The target is a bacterial CsoR family transcriptional regulator.

Target sequence: MTAHEKREETLDQGSCDGDCHSSEVRKSHHTQEFKNGLTARLNRIEGQIRGIKGMIDRDTYCDDVLTQLAAVQSALGSVGKLLLEGHMKSCIVERIEAGEHEVIDELLITVGRLMK

Starting minibinder sequence: QNEPSSLSEWLEAIMEALEVFIEKWDDFDNAEDGEEREEAFEEFMAAFRNFTSILKQLRDVARAAQ

Here is the predicted structure of the unmutated complex.
């Protein structure tokens, strides 16, 4: 006879107290041109991964496989930086046009932290 | 040789500087060890200083308008 089968207190973790009452998933607002550029980069990365799978299937020398894997990691990093750039541009324009000039101070703090 | 004089010109300058900063950051991340990496780091730091300088200038202009 054990009562541990009704332990759903840990399930409350997903309910997020105050923020979870937002009724919509947050979305970014980017141009179609920006989205197309990122998607094209991701399509190339997808092809590179497919190539790596083929190399493994052929028992390609490990160093050669790792070199290609490193290229994929680098390409993903570049996509991440471009996405961050798009987000910061959108944030800067939106908040400055709304008269929220404190975004400038916030960005200076954020960028300074990234450079430490 | 004219400094930005309108909000639109300031925003254009900030966006251009941000683009360069991200580009040089990526270049540094991907640079080979040695001279290439040291040069990429210097360009990355220069881009960072330029970006933050433009942000500080706009902040000062915005504060003066208050």
């Amino acid at each position: 006879m054990t009562a541990h089968e009704k332990r759903e207190e840990t399930l409350d973790q997903g309910s997020c107290d105050g923020d979870c009452h937002s009724s919509e998933v947050r979305k970014s607002h980017h141009t179609q041109e920006f989205k197309n550029g990122l998607t094209a980069r991701l399509n190339r990365i997808e092809g590179q991964i497919r190539g790596i799978k083929g190399m493994i299937d052929r028992d390609t020398y490990c160093d050669d496989v790792l070199t290609q894997l490193a290229a994929v990691q680098s390409a993903l990093g570049s996509v991440g930086k471009l996405l961050l750039e798009g987000h910061m541009k959108s944030c800067i324009v939106e908040r400055i046009e709304a008269g929220e000039h404190e975004v400038i101070d916030e960005l200076l703090i954020t960028v300074g932290r990234l450079m430490k | 040789q004219n400094e930005p004089s309108s909000l639109s010109e300031w925003l254009e300058a900030i966006m251009e500087a941000l683009e360069v900063f991200i580009e040089k950051w990526d270049d540094f991340d991907n640079a080979e060890d040695g001279e290439e990496r040291e040069e990429a780091f210097e360009e990355f730091m220069a881009a960072f200083r330029n970006f933050t300088s433009i942000l500080k200038q706009l902040r000062d202009v915005a504060r003066a308008a208050q």

All structures and effects on binding described here come from computer modelling, not from measurement.

## Candidate 1: F48Y

How does F48Y, in the binder's second helix, affect binding? Predicted binding improves over the start, and this candidate becomes the reference, the design on which further replacements are made and judged.

Both rings lie against target V111 and M115, and the tyrosine hydroxyl has no evident partner to explain the gain. Elsewhere, binder L11 picks up target V93 and E97, and binder M15 moves from target I92 to M88. Binder E19 is no longer close to the like charge of target E85, which may help, although binder D26 loses its hydrogen bond to target S78.

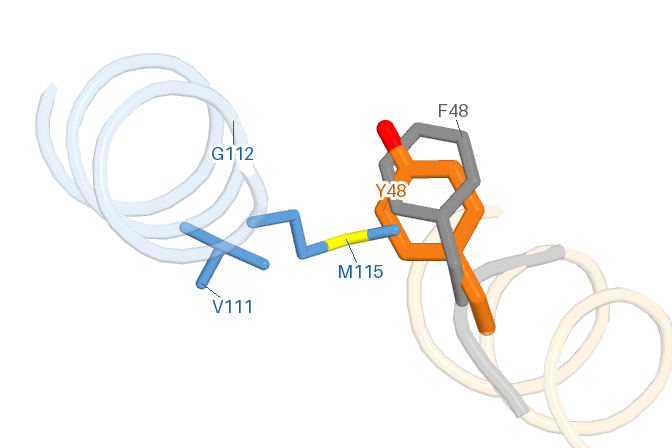
F48Y, with the old side chain in gray, the new one in orange, and target V111, G112 and M115 in blue. Throughout, dashed lines are the polar contacts of just the one model drawn; some don't hold up in repeat predictions, and the text doesn't count them.

## Candidate 2: F51E

Does F51E reduce how well the binder holds onto the target? Yes, the predicted hold is greatly reduced, and the reference stays.

Binder F51, in the second helix, only grazes target L107 and V111, yet with glutamate the binder cannot be placed reliably on the target. A charge is probably costly beside these nonpolar side chains, which offer nothing in exchange for the water it must shed.

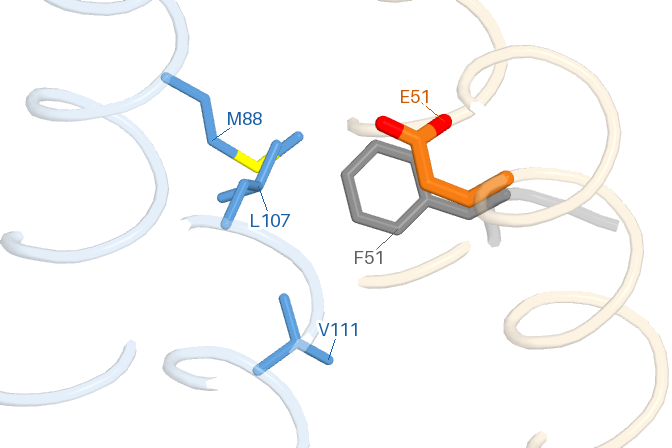
F51E beside target M88, L107 and V111.

## Candidate 3: F21I

Is F21I tolerated without loss of affinity? No, predicted affinity falls steeply, so the replacement is dropped.

From the first helix, binder F21 rests on target V111 and M115. The isoleucine variant yields no dependable model of the complex. Being hydrophobic is apparently not enough here: a shorter, branched side chain may lack the reach and broad face of the ring.

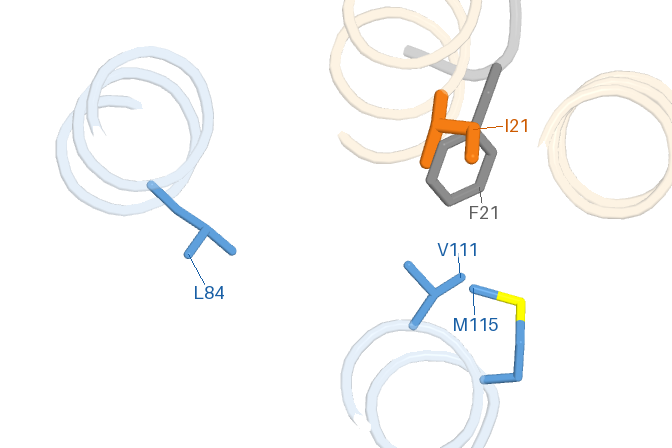
F21I with target L84, V111 and M115.

## Candidate 4: R59M

Does the R59M variant bind better or worse than the reference? Far worse, by prediction, and arginine stays.

Binder R59, in the second helix, does two jobs: it lies against target I104 and forms a salt bridge with target D105. Methionine could supply nonpolar contact but cannot pair with a charge, which may be why no convincing bound arrangement emerges.

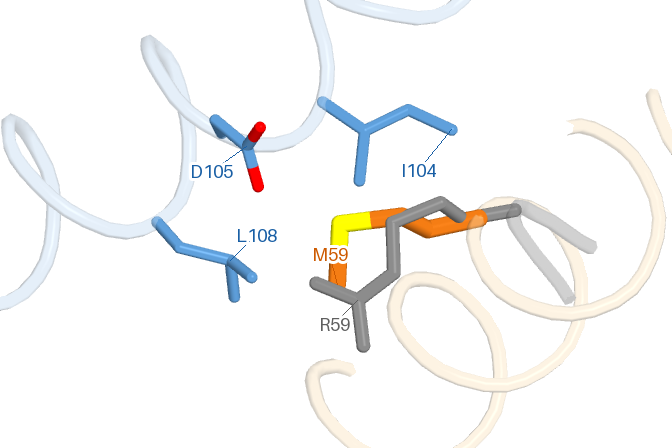
R59M near target I104, D105 and L108.

## Candidate 5: Y48L

True or false: Y48L makes this a weaker binder? True, modelled binding weakens, and the reference keeps Y48.

Leucine touches target V111 and M115, as tyrosine does, but its neighbours shift. Binder M15, L18 and F21 lose contact with target M88, L84 and V111 respectively, and binder E19 again approaches target E85. These changes seem to outweigh the contact binder W25 gains with target L84 and the restored hydrogen bond from binder D26 to target S78.

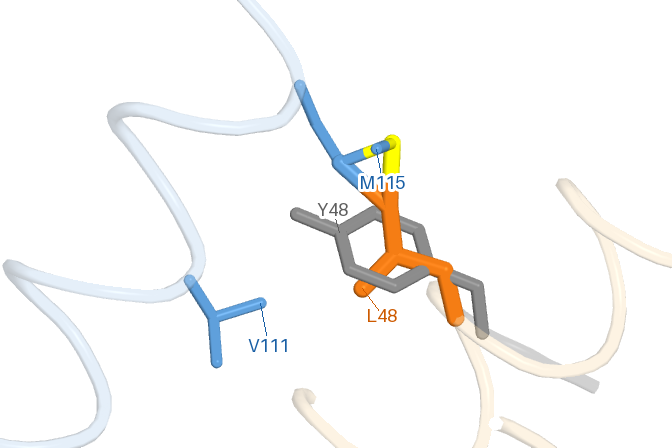
Y48L alongside target V111 and M115.

## Candidate 6: L55H

What does L55H do to binding? It severely impairs predicted binding and is set aside.

Binder L55, in the second helix, nestles against target L107 and L108. With histidine, the binder's position becomes uncertain. A rigid, polar ring is probably a poor match for two leucines whose side chains cannot hydrogen bond to its nitrogens.

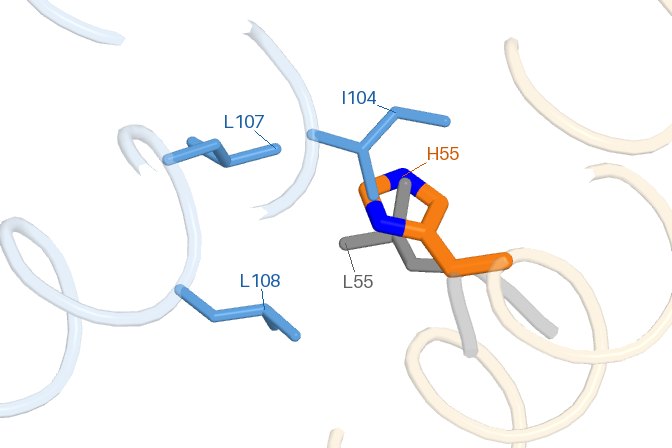
L55H with target I104, L107 and L108.

## Candidate 7: R59H

Does R59H loosen the binder's hold? Yes, the computed hold is much looser, leaving the reference as it is.

Where arginine reaches both target I104 and D105, histidine gives no trustworthy complex to inspect. It is shorter and mostly uncharged at neutral pH, so it is unlikely to reproduce the salt bridge.

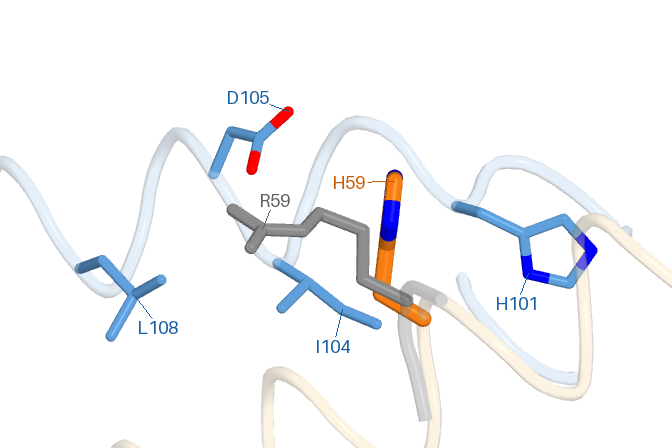
R59H near target H101, I104, D105 and L108.

## Candidate 8: L18F

Can the binder take L18F without losing affinity? Yes, and predicted affinity even improves. L18F joins F48Y in the new reference.

At this first-helix position, leucine and phenylalanine both contact target L84, E85 and M88. The larger ring may cover that stretch of target helix more fully. Binder F51 also comes to rest on target M88, so part of the benefit could be indirect.

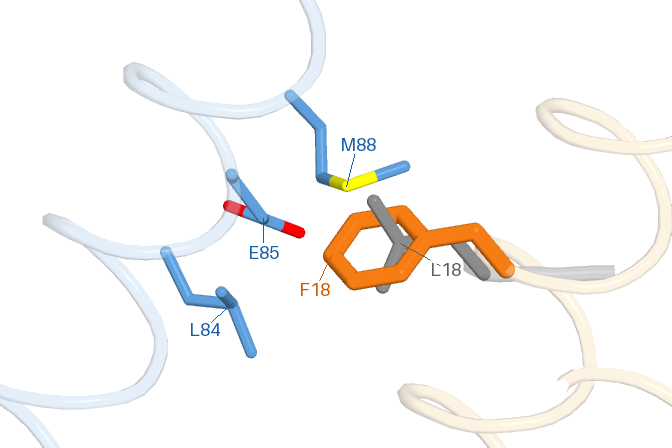
L18F against target L84, E85 and M88.

## Candidate 9: L55D

Would the L55D variant bind better or worse than the reference? Much worse is the prediction, so leucine is retained.

The leucine's contacts with target L107 and L108 are nonpolar. Aspartate is short and charged, and probably both removes that packing and resists burial. The modelling finds no reliable way to seat this variant.

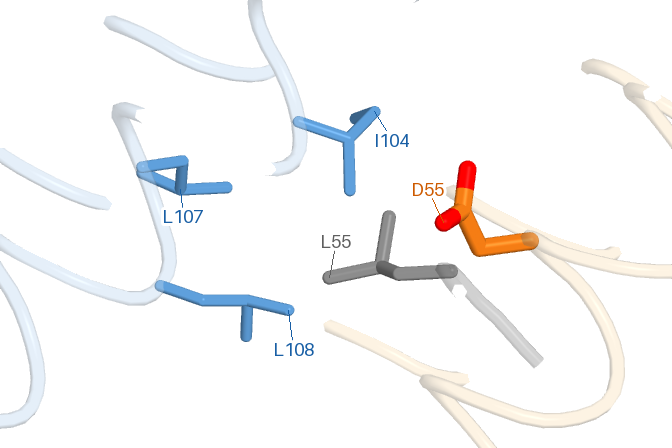
L55D beside target I104, L107 and L108.

## Candidate 10: F51N

Is it true that F51N weakens binding? Yes, predicted binding becomes far weaker, and the reference is unchanged.

Binder F51 now leans on target M88, whereas the asparagine variant has no well-defined bound position. Asparagine is neutral, so charge alone cannot account for the trouble at this site. Loss of the large nonpolar ring, shared with F51E, is a likelier cause.

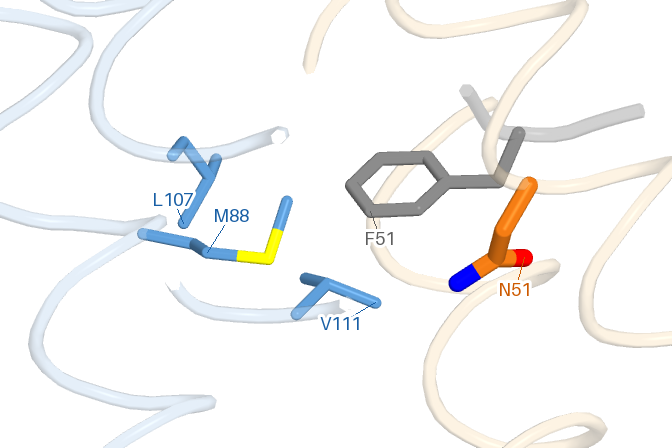
F51N with target M88, L107 and V111.

## Candidate 11: F51I

How does binding respond to F51I? It is badly impaired in the prediction, and F51 stays.

Isoleucine is nonpolar, like the ring that meets target M88, but again no credible complex results. The three replacements together suggest that the ring's size and shape matter, perhaps for supporting the binder's own helices as well as for touching the target.

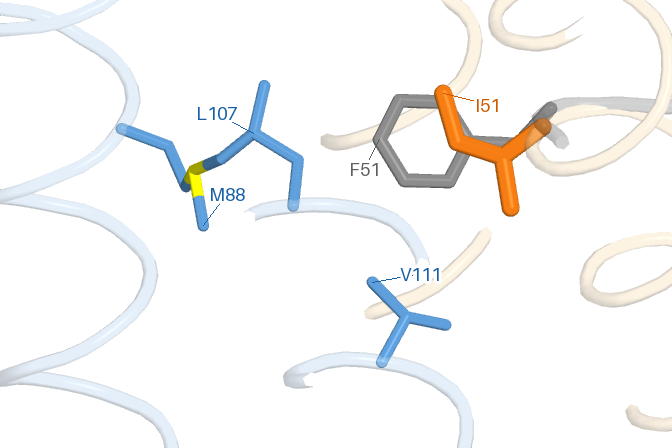
F51I near target M88, L107 and V111.

## Candidate 12: W25D

Does W25D reduce the binder's grip on the target? Yes, the modelled grip is reduced, so tryptophan is kept.

Binder W25, in the first helix, spans target K81, L114 and M115. Aspartate keeps contact with K81 and adds a salt bridge to it, but leaves the other two. The new charge pair apparently does not repay the lost nonpolar packing.

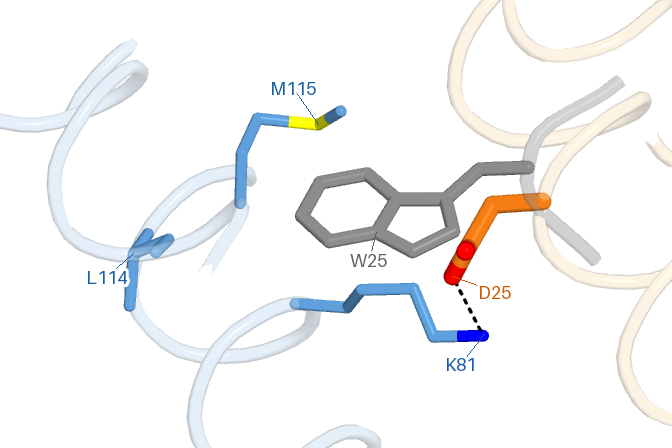
W25D alongside target K81, L114 and M115.

## Candidate 13: L55F

Is affinity preserved with L55F? No, a large loss is predicted, and the reference stands.

Phenylalanine keeps the leucine's contacts with target L107 and L108 and also reaches target M88, I92 and I104. These contacts do not explain the loss, though the ring may be too bulky for the helices to settle comfortably. Touching more of the target need not mean fitting it better.

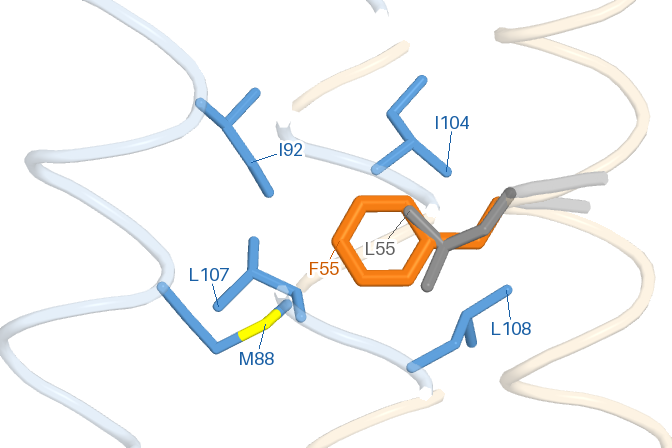
L55F among target M88, I92, I104, L107 and L108.

## Candidate 14: I14W

Is the I14W variant a better or worse binder than the reference? It is computed to be far worse and is not carried forward.

Binder I14, in the first helix, only brushes target M88, and with tryptophan the binding arrangement is left in doubt. Crowding is a plausible cause, since light contact does not guarantee room for a much larger side chain.

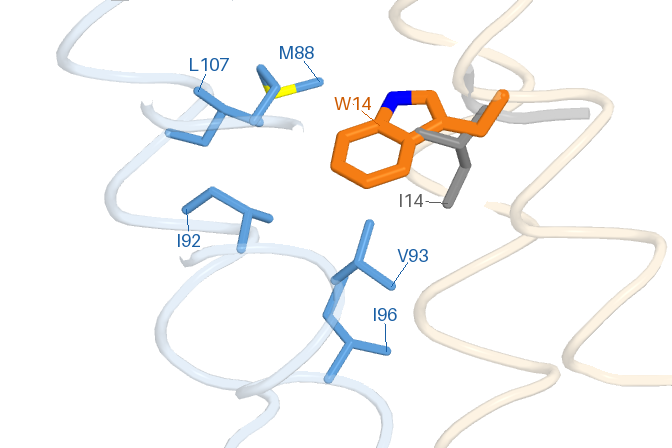
I14W with target M88, I92, V93, I96 and L107.

## Candidate 15: R63K

True or false: R63K weakens binding? False, predicted binding barely shifts. The reference keeps arginine.

Binder R63, near the end of the second helix, forms a salt bridge with target D105, while lysine makes no lasting contact with the target. The bridge seems dispensable, perhaps because binder R59 also pairs with D105.

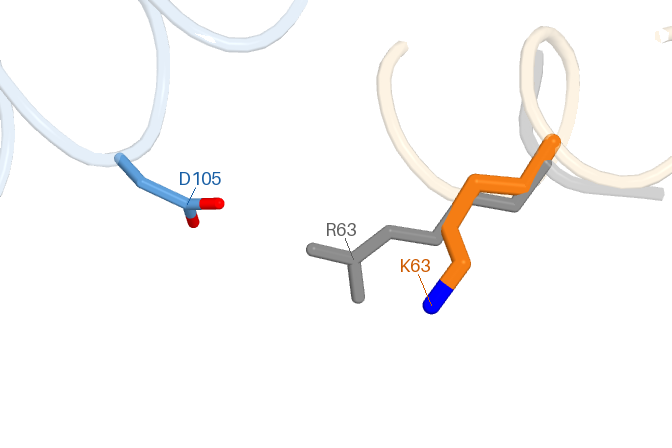
R63K near target D105.

## Candidate 16: F21W

What is the effect of F21W on binding? Predicted binding improves, and F21W enters the reference alongside L18F and F48Y.

Tryptophan retains the phenylalanine's contacts with target V111 and M115 and extends to target L84. Binder W25 gives up target L114 and M115, so the gain involves a trade. Taken with F21I, this suggests that the site favors a broad aromatic side chain.

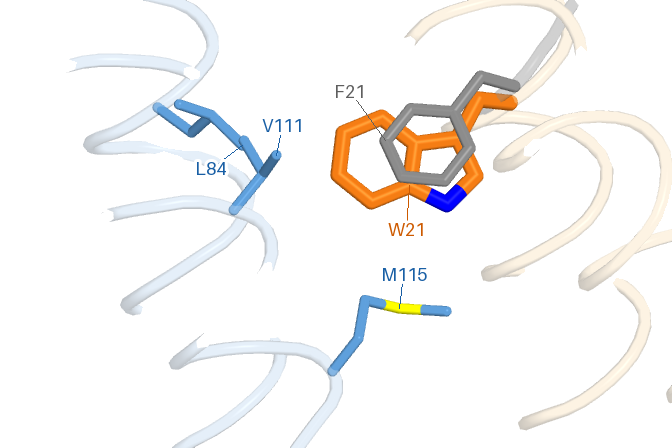
F21W beside target L84, V111 and M115.

## Candidate 17: Y48V

Does Y48V lessen the binder's hold? Yes, the hold is expected to weaken, and tyrosine remains.

Valine touches target M115 but no longer V111. Binder T52 picks up target V111, while binder M45 loses target M115. As with leucine, a smaller aliphatic side chain appears to support this patch less well than an aromatic ring.

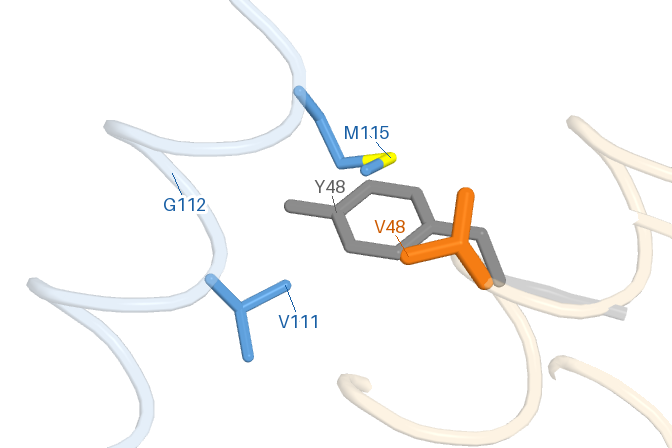
Y48V with target V111, G112 and M115.

## Candidate 18: M15N

Is M15N tolerated without loss of affinity? Yes, predicted affinity is about the same, so the reference keeps methionine.

Binder M15, in the first helix, sits against target M88, whereas asparagine only skims target M88 and V93. The methionine seems to contribute little, possibly because binder F18 and F51 already cover M88.

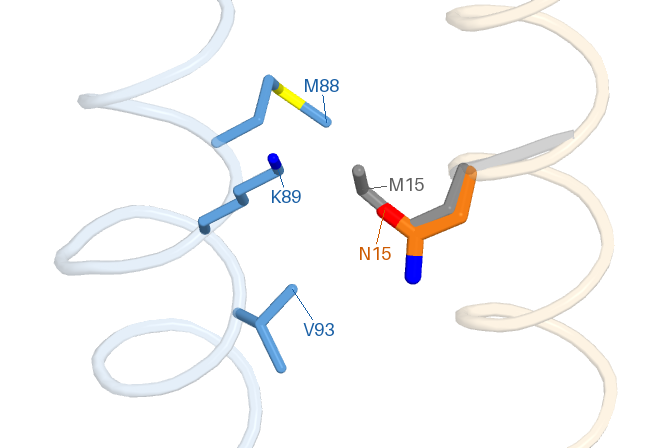
M15N near target M88, K89 and V93.

## The final design and what the target wants

The best design overall is candidate 16, which carries L18F, F21W and F48Y. It is predicted to bind far better than the start, and its interface is modelled with confidence.

Final sequence: QNEPSSLSEWLEAIMEAFEVWIEKWDDFDNAEDGEEREEAFEEFMAAYRNFTSILKQLRDVARAAQ

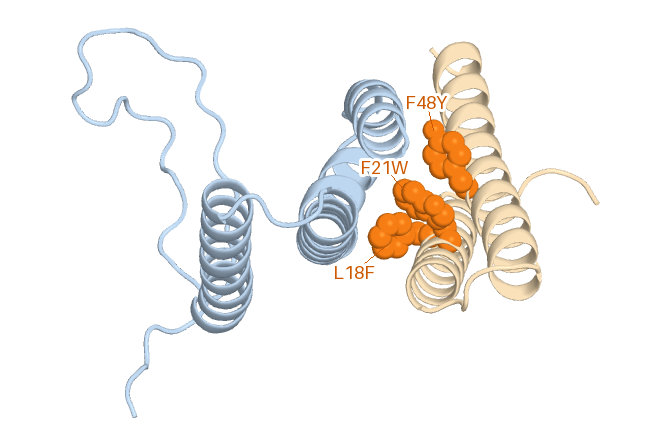
The final complex, with the target in pale blue, the binder in pale orange, and the side chains changed by L18F, F21W and F48Y as orange spheres.

The predictions favor aromatic side chains over the nonpolar helical surface formed by target L84, M88, V111 and M115: phenylalanine at binder positions 18 and 51, tryptophan at 21 and tyrosine at 48. They also prefer tryptophan to aspartate at binder position 25. Against target I104, L107 and L108, they favor leucine at binder position 55.

Salt bridges flank this core, from binder D26 and D29 to target K81 and from binder R59 and R63 to target D105. The first pair is not varied here. Arginine is strongly preferred at binder position 59, while 63 accepts lysine, and elsewhere 15 accepts asparagine.

On the binder, the predictions argue against polar or charged side chains at 51 and 55, smaller aliphatic ones at 21, 48 and 51, and extra bulk at 14 and 55. They favor a nonpolar face with each side chain sized to its own site.